Q: The target is a bacterial EthD domain-containing protein: MINVSILYPYSATARFDFDYYLQQHMPLASKLLAPALLDMRVEKGISGSQPGSSPNFTALCQLQFESVESFLAAFMPIAGQLQGDIANFTDITPQIQFSEILLG

The starting antibody Fv, numbered sequentially along each chain, is: VH: QVQLVQSGAEVKKPGASVKLSCKASGYDFTNEISHWVRQAPGQSLEWLGWIFMGEDITQYSQKFQDRVTITRDTSARTSYMELSSLRSGDTAVYFCARWELFTTTEGLHYWGKGTLVTVSS VL: DIQMTQSPDSLAVSLGERATINCKSSQSLLYDDEGNYDLAWYQQKPGQPPKVLIYWLTNRFSGVPDRFSASGSGTDFTLTISSLQAADVAVYYCHQMFGLPYTFGQGTKVEIK

Structure prediction before any mutation:
Amino acid sequence: MINVSILYPYSATARFDFDYYLQQHMPLASKLLAPALLDMRVEKGISGSQPGSSPNFTALCQLQFESVESFLAAFMPIAGQLQGDIANFTDITPQIQFSEILLG
Amino acid sequence: QVQLVQSGAEVKKPGASVKLSCKASGYDFTNEISHWVRQAPGQSLEWLGWIFMGEDITQYSQKFQDRVTITRDTSARTSYMELSSLRSGDTAVYFCARWELFTTTEGLHYWGKGTLVTVSS
Amino acid sequence: DIQMTQSPDSLAVSLGERATINCKSSQSLLYDDEGNYDLAWYQQKPGQPPKVLIYWLTNRFSGVPDRFSASGSGTDFTLTISSLQAADVAVYYCHQMFGLPYTFGQGTKVEIK
Repeated sequence: MINVSILYPYSATARFDFDYYLQQHMPLASKLLAPALLDMRVEKGISGSQPGSSPNFTALCQLQFESVESFLAAFMPIAGQLQGDIANFTDITPQIQFSEILLG
Repeated sequence: QVQLVQSGAEVKKPGASVKLSCKASGYDFTNEISHWVRQAPGQSLEWLGWIFMGEDITQYSQKFQDRVTITRDTSARTSYMELSSLRSGDTAVYFCARWELFTTTEGLHYWGKGTLVTVSS
Repeated sequence: DIQMTQSPDSLAVSLGERATINCKSSQSLLYDDEGNYDLAWYQQKPGQPPKVLIYWLTNRFSGVPDRFSASGSGTDFTLTISSLQAADVAVYYCHQMFGLPYTFGQGTKVEIK
């Protein structure tokens, strides 16, 4: 079991349209990545660890797959459809990490 | 400046195999996909497959899947393409191209100069 | 496979005149009429690898002159060079990365008349 983390770094001037993201982009992603996609979590950044500080990430997306191979097999055929939609909700370049799920 | 450096031209007989290399220099990508594409003389471009440089994960064109093998050496930032059971129709320039997952602006932007493979009796 | 068919195969245009290249896909480049077109246009000069001009249907790659523009919908797509320059003599390809295998059009050779 692996997690694909899609992390949108915080910037005071960056745009992130959560309504579009939740109502359009993530439903599209769920449809296009099925049935390989096992679980999906989206988080909105509140703050860093210090009171009043900006969050490190405006948004976090966590996608669970059986393996990196399972993810790539599902994603690569439709990559342009999902990547091409990013501009509709953000001007942030996401950071991507593949992680093995050890607990949870 | 990003450069993809490909191995030199090859002349092969029908039935042989060829293994081509493509090395990246000038920068690091964190989530690299290496594509292989060929162009026969006077013809269009034809996609052969890709490899994920992080793990040994490949996707091949169904047309070539019985004859093509794409591998990588991550520490050398090099991908390899091997084509077996060569025939005269495999005479082409073979290109590698690299792109990063989740790019927001651009398609296949990093291309090697190509390697000519000539298959003749 | 998604087949990409270009027309014409060859085009001769006078300097400063408009060049128009058409590309047709064998199926929609949108999943259930949703998402974005992943259609690109490439320029290739003799002895060189392809160079991207347009990505995601209409977006010019950095440094590409504004005389290059592209449009389309459904299965029909167009690359336009509004005022042909000598440097634009090349073969042009449309390319899709919406479905495997990724496919190119057969190419359109543009020449000066």

How does it sit?

A: All structures and binding outcomes here are computed, not measured. The heavy chain covers a hydrophobic patch: I33, W50 and W99 meet target M76, while F52 and I57 rest against helical target residues V68 and L72. In CDR-H3, L101 touches target F75 and F98, and F102 reaches target I6, F71, F75 and I96, its backbone hydrogen-bonding to target Q83. Light-chain Y31 and F98 flank target Q81.

Q: Do heavy-chain T104→I and light-chain Y31→G and F98→Y improve predicted binding?

A: No, it is neither better nor worse, so the starting design remains the template. I104 keeps target I86 and adds D91. Light-chain G31 loses target Q81, while Y98 still touches it without the backbone hydrogen bond. Neither lost interaction seems essential.

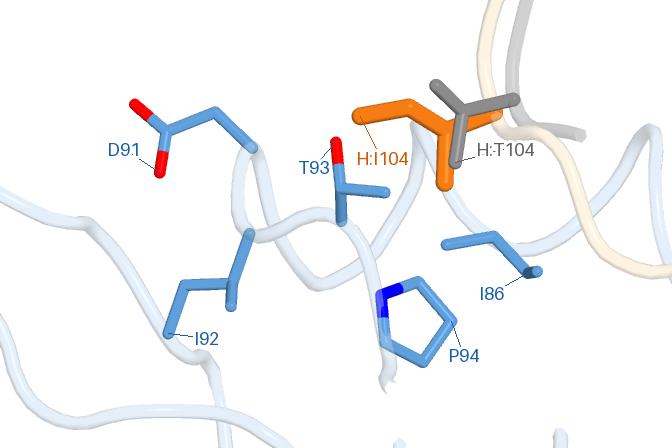
Heavy-chain T104→I near target I86 and D91, with the old side chain gray, the new one orange and target residues blue. The close-ups each come from a single predicted structure, whose polar contacts are dashed; only those that persist from model to model count as bonds in the text.

Q: Estimate the effect of heavy-chain E55→A and I57→V with light-chain D38→N.

A: They likely maintain binding, and the template stands. Both shorter heavy-chain residues withdraw from target V68, but V57 retains E69 and L72. Light-chain N38 settles against target G80, possibly compensating.

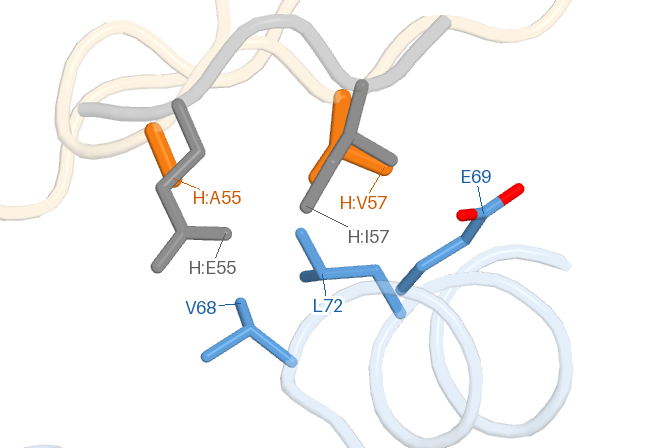
Heavy-chain I57→V and E55→A beside target V68, E69 and L72.

Q: Any binding benefit from heavy-chain I57→L with light-chain Y31→E and D38→N?

A: None; they are a predicted liability. L57 loses target L72, and light-chain E31 loses Q81. N38 again meets target G80, and light-chain D32 gains a salt bridge to target K31. Leucine branches farther from the backbone than isoleucine or valine, so it may fit this spot less well.

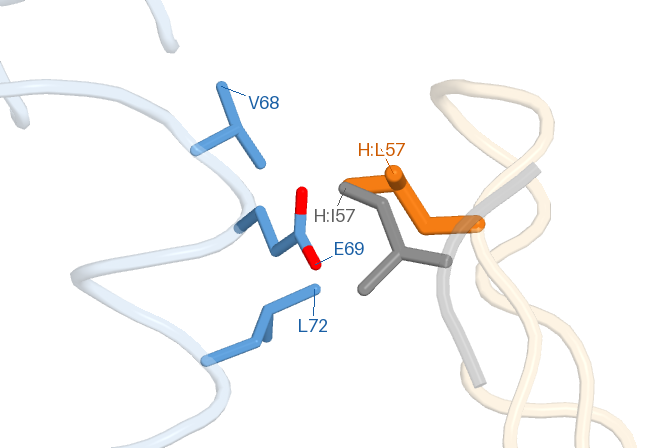
Heavy-chain I57→L beside target V68, E69 and L72.

Q: Up, down or flat: how do heavy-chain I57→E and L101→R with light-chain G35→N affect binding?

A: Down, by prediction, with no reliable placement on the target. I57 and L101 both cover hydrophobic surface in the template, where burying charges is probably costly. Light-chain G35 has no stable contact to lose.

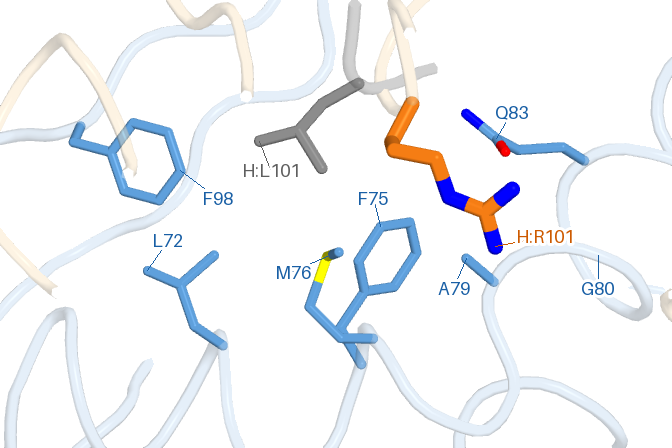
Heavy-chain L101→R near target F75, M76 and F98.

Q: In the model, do light-chain Y31→K, E34→D and F98→L tighten or loosen the complex?

A: They loosen it. K31 trades target Q81 for I78, L98 loses both packing and hydrogen bonding to Q81, and position 34 stays unengaged. With tyrosine tolerated earlier, light-chain 98 may prefer an aromatic ring.

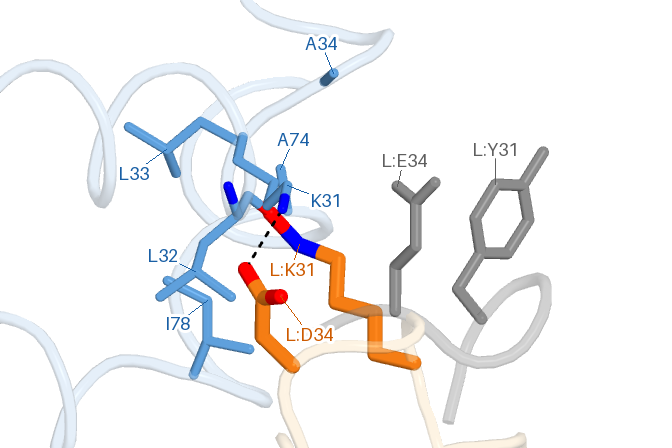
Light-chain Y31→K and E34→D near target K31, L32 and I78, with the old binder laid onto the new pose.

Q: Are heavy-chain E55→N and light-chain E34→W and G99→F an improvement?

A: No, a predicted regression. W34 finds target L28, but F99 loses glycine's faint contact with target P77. Heavy-chain N55 only grazes target V68, and F52 loses it, which may outweigh the tryptophan's gain.

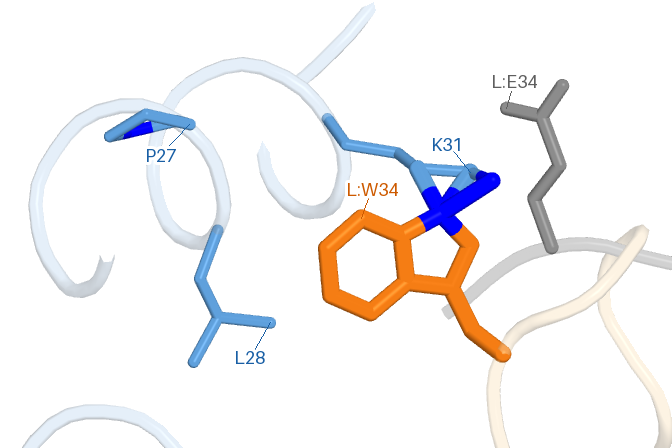
Light-chain E34→W near target P27, L28 and K31, with the old binder laid onto the new pose.

Q: What is your estimate for heavy-chain E55→V with light-chain Y31→D and D38→Y?

A: They likely impair binding. V55 leaves target V68 and D31 leaves Q81, while Y38 gains G80. Similar losses were tolerated earlier, so the contacts don't explain the decline.

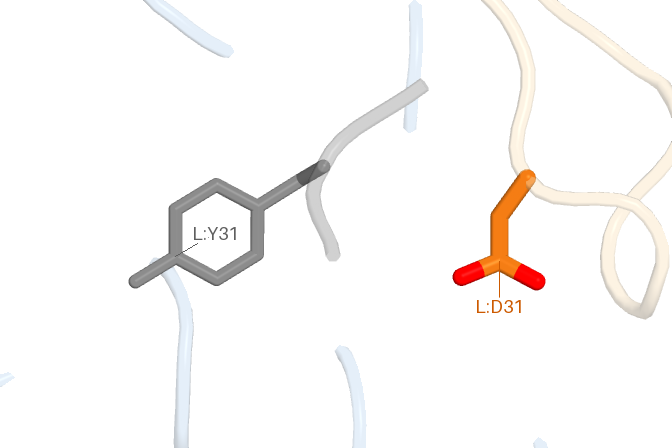
Light-chain Y31→D, with the old binder laid onto the new pose and no target residue close enough to draw.

Q: Is there any benefit from heavy-chain I33→P with light-chain L30→T and F98→L?

A: None. They are a large predicted liability, leaving the binding position uncertain. Proline may distort CDR-H1 where I33 meets target M76, and F98→L removes the ring beside target Q81. Light-chain L30 has no steady target contact in the template.

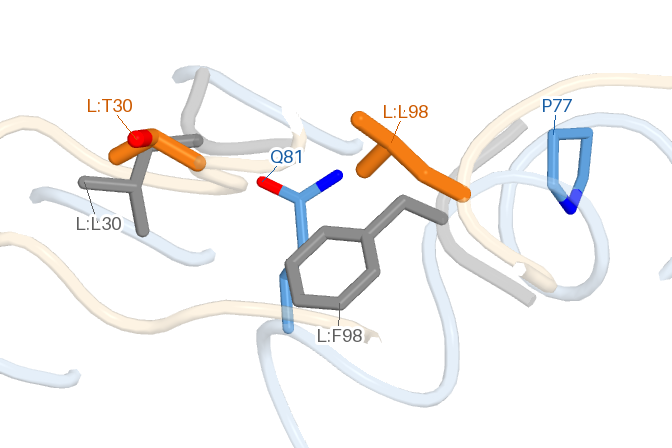
Light-chain F98→L and L30→T with target P77 and Q81, the variant laid onto the earlier pose.

Q: Up, down or flat for light-chain Y31→E, N36→V and D38→S?

A: Flat, in the model, so the starting design is still the template. E31 merely brushes target L32 and Q81, and S38 brushes G80 and Q81. V36 gains target G84, and light-chain D32 pairs with target K31, perhaps offsetting the lost tyrosine.

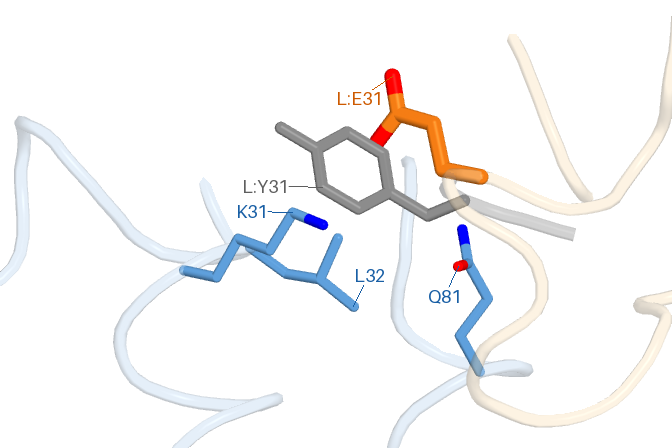
Light-chain Y31→E near target K31, L32 and Q81.

Q: Do heavy-chain E106→N and light-chain G35→L and N36→K tighten or loosen the modelled complex?

A: They tighten it, and all three enter the template. Where N36 grazed target Q81 and N88, K36 lies against G84, and light-chain Y31 adds target G80. These glycines leave room for close approach to the helix. N106 and L35 make no steady contact, though any of the three could contribute.

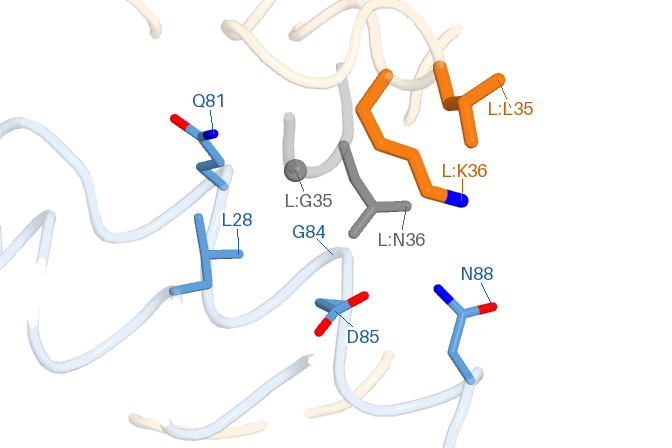
Light-chain N36→K and G35→L near target Q81, G84, D85 and N88.

Q: Do heavy-chain N31→T, I57→W and F102→L improve on that template?

A: No, they are a large predicted regression. L102 keeps the backbone bond to target Q83 but loses V4 and F71, suggesting it underfills the space the ring occupied. W57 exchanges target V68 for A73, and T31 shifts from target I96 to F98.

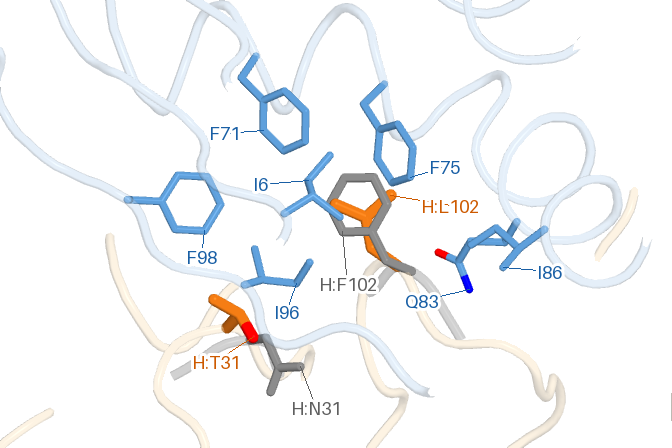
Heavy-chain F102→L and N31→T near target I6, F71, F75, I96 and F98.

Q: Estimate the effect of heavy-chain N31→D and T105→N with light-chain D33→A.

A: They likely impair binding. D31 only skims target I96 and F98, hydrophobic neighbors that may disfavor its charge. N105 and A33 lose faint contacts with target Q83 and Q81, respectively. Light-chain Y31 trades target G80 for I78, and gains at light-chain L35 and K36 seem insufficient.

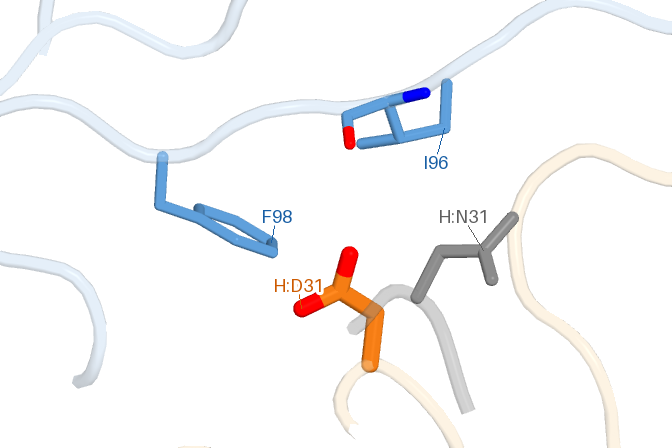
Heavy-chain N31→D beside target I96 and F98.

Q: Any benefit from light-chain Y31→F, D32→Y and K36→I?

A: None, only a predicted liability. F31 moves from target G80 and Q81 to L32 and I78, Y32 reaches target K31, and I36 swaps target G84 for Q81. The more hydrophobic loop seems to sit differently, giving up both glycines.

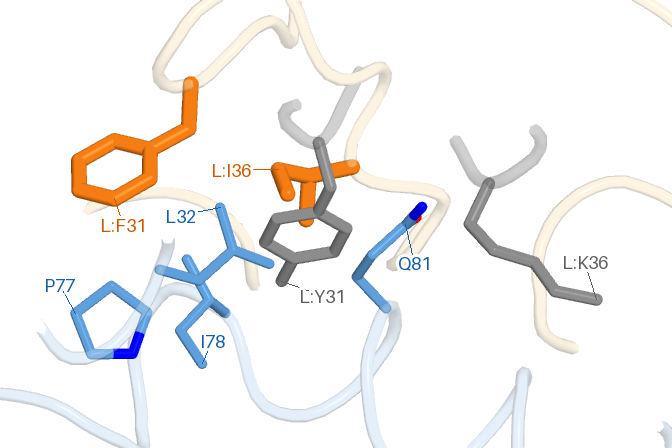
Light-chain K36→I and Y31→F near target L32, I78 and Q81, with the old binder laid onto the new pose.

Q: Up, down or flat for heavy-chain E100→F and F102→L with light-chain Y102→S?

A: Predicted binding goes down. Heavy-chain L102 again loses target V4 and F71, strengthening the case for phenylalanine. F100, like the glutamate, hardly touches target Q83, and light-chain S102 loses a marginal contact with target M76.

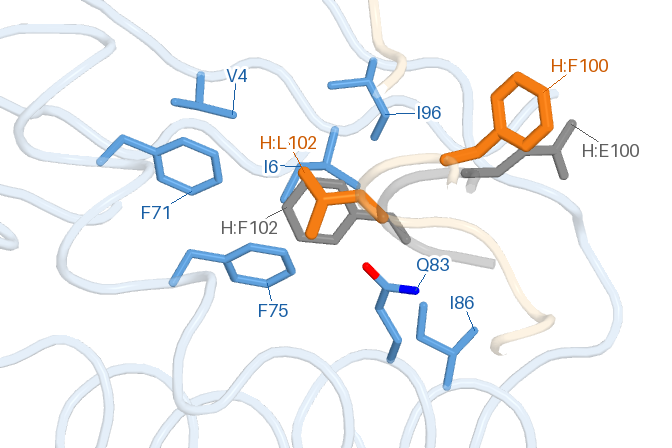
Heavy-chain F102→L and E100→F near target V4, F71, F75 and Q83.

Q: Do heavy-chain L101→T and T103→S with light-chain Y102→L tighten or loosen the modelled complex?

A: They loosen it. Smaller, more polar T101 keeps target F75 but loses F98, a plausible cause. S103 grazes target Q83 and I86 as threonine does, while light-chain L102 falls away from target M76.

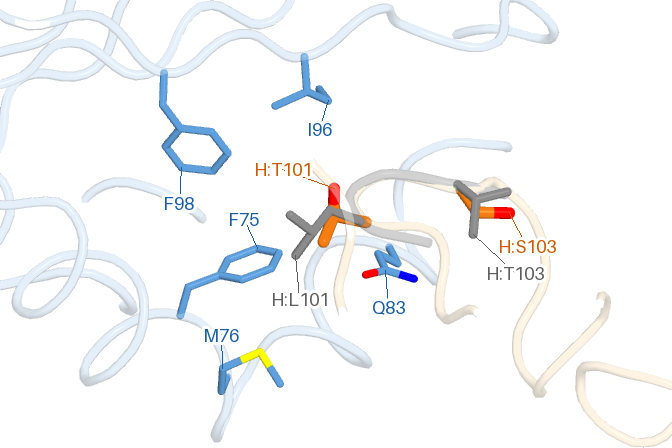
Heavy-chain L101→T and T103→S near target F75, Q83 and F98.

Q: Are heavy-chain I33→A and T103→R with light-chain D32→I an improvement?

A: No, a large predicted regression, without a dependable binding position. Alanine probably cannot cover target M76 as I33 does, and arginine may crowd target Q83 and I86. Light-chain D32 only brushes target Q81 in the template.

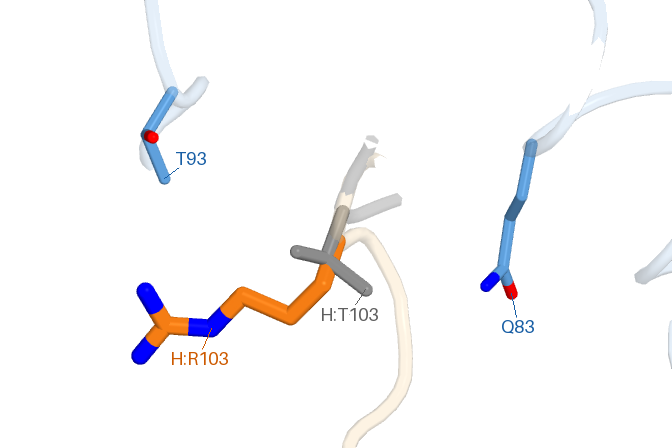
Heavy-chain T103→R near target Q83 and T93.

Q: What is your estimate for heavy-chain N31→F, T104→E and G107→V?

A: They likely improve binding, and all three are kept. F31 moves from target I96 to F98, pairing aromatic side chains. E104 retains target I86, and V107 has no steady contact. Heavy-chain E100, T103 and T105 gain backbone hydrogen bonds to target Q83, suggesting a better-seated CDR-H3, though no single substitution can be credited.

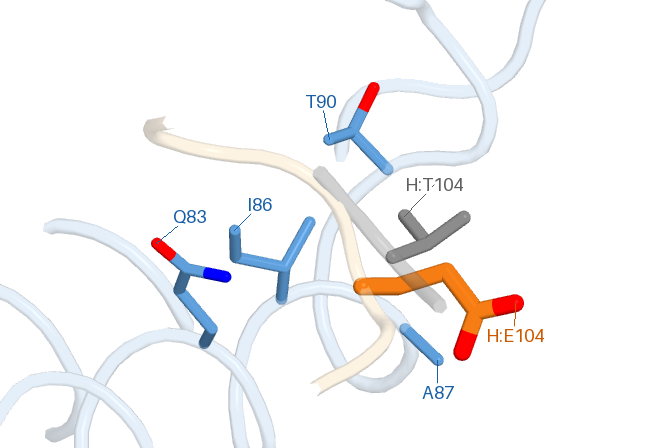
Heavy-chain T104→E near target Q83, I86, A87 and T90.

Q: Which design is best overall?

A: This one, predicted to bind far better than the start, with a confidently modelled interface. It carries heavy-chain N31→F, T104→E, E106→N and G107→V, plus light-chain G35→L and N36→K.

Final sequence: VH: QVQLVQSGAEVKKPGASVKLSCKASGYDFTFEISHWVRQAPGQSLEWLGWIFMGEDITQYSQKFQDRVTITRDTSARTSYMELSSLRSGDTAVYFCARWELFTETNVLHYWGKGTLVTVSS VL: DIQMTQSPDSLAVSLGERATINCKSSQSLLYDDELKYDLAWYQQKPGQPPKVLIYWLTNRFSGVPDRFSASGSGTDFTLTISSLQAADVAVYYCHQMFGLPYTFGQGTKVEIK

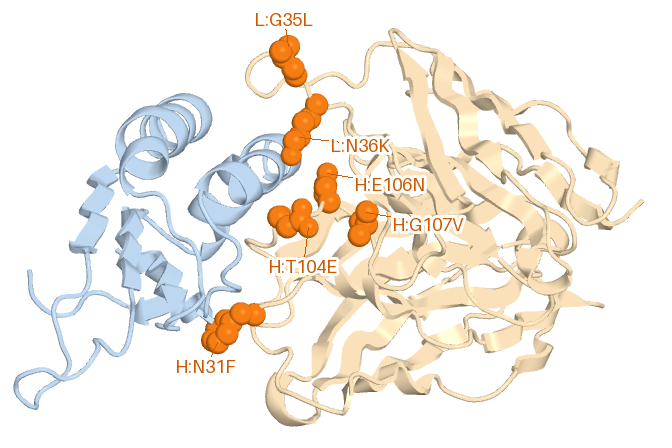
The final complex, target pale blue and binder pale orange, with side chains that differ from the start as orange spheres.

Q: What does this target want from a binder?

A: The predictions favor hydrophobic coverage bordered by polar contacts. On the heavy chain, that means aromatic F102 against target V4, I6, F71, F75 and I96; L101 and F31 against target F98; I33, W50 and W99 around target M76; and F52 with isoleucine or valine at 57 beside target L72. The CDR-H3 backbone should hydrogen-bond to target Q83. On the light chain, they favor K36 and W56 along the target's G80–G84 stretch and an aromatic at 98, while Y31 is sometimes replaceable.

They argue against charging or shrinking heavy-chain L101, reducing F102 to leucine, and putting proline or alanine at heavy-chain 33. Because the substitutions come in groups, each of these preferences is an inference.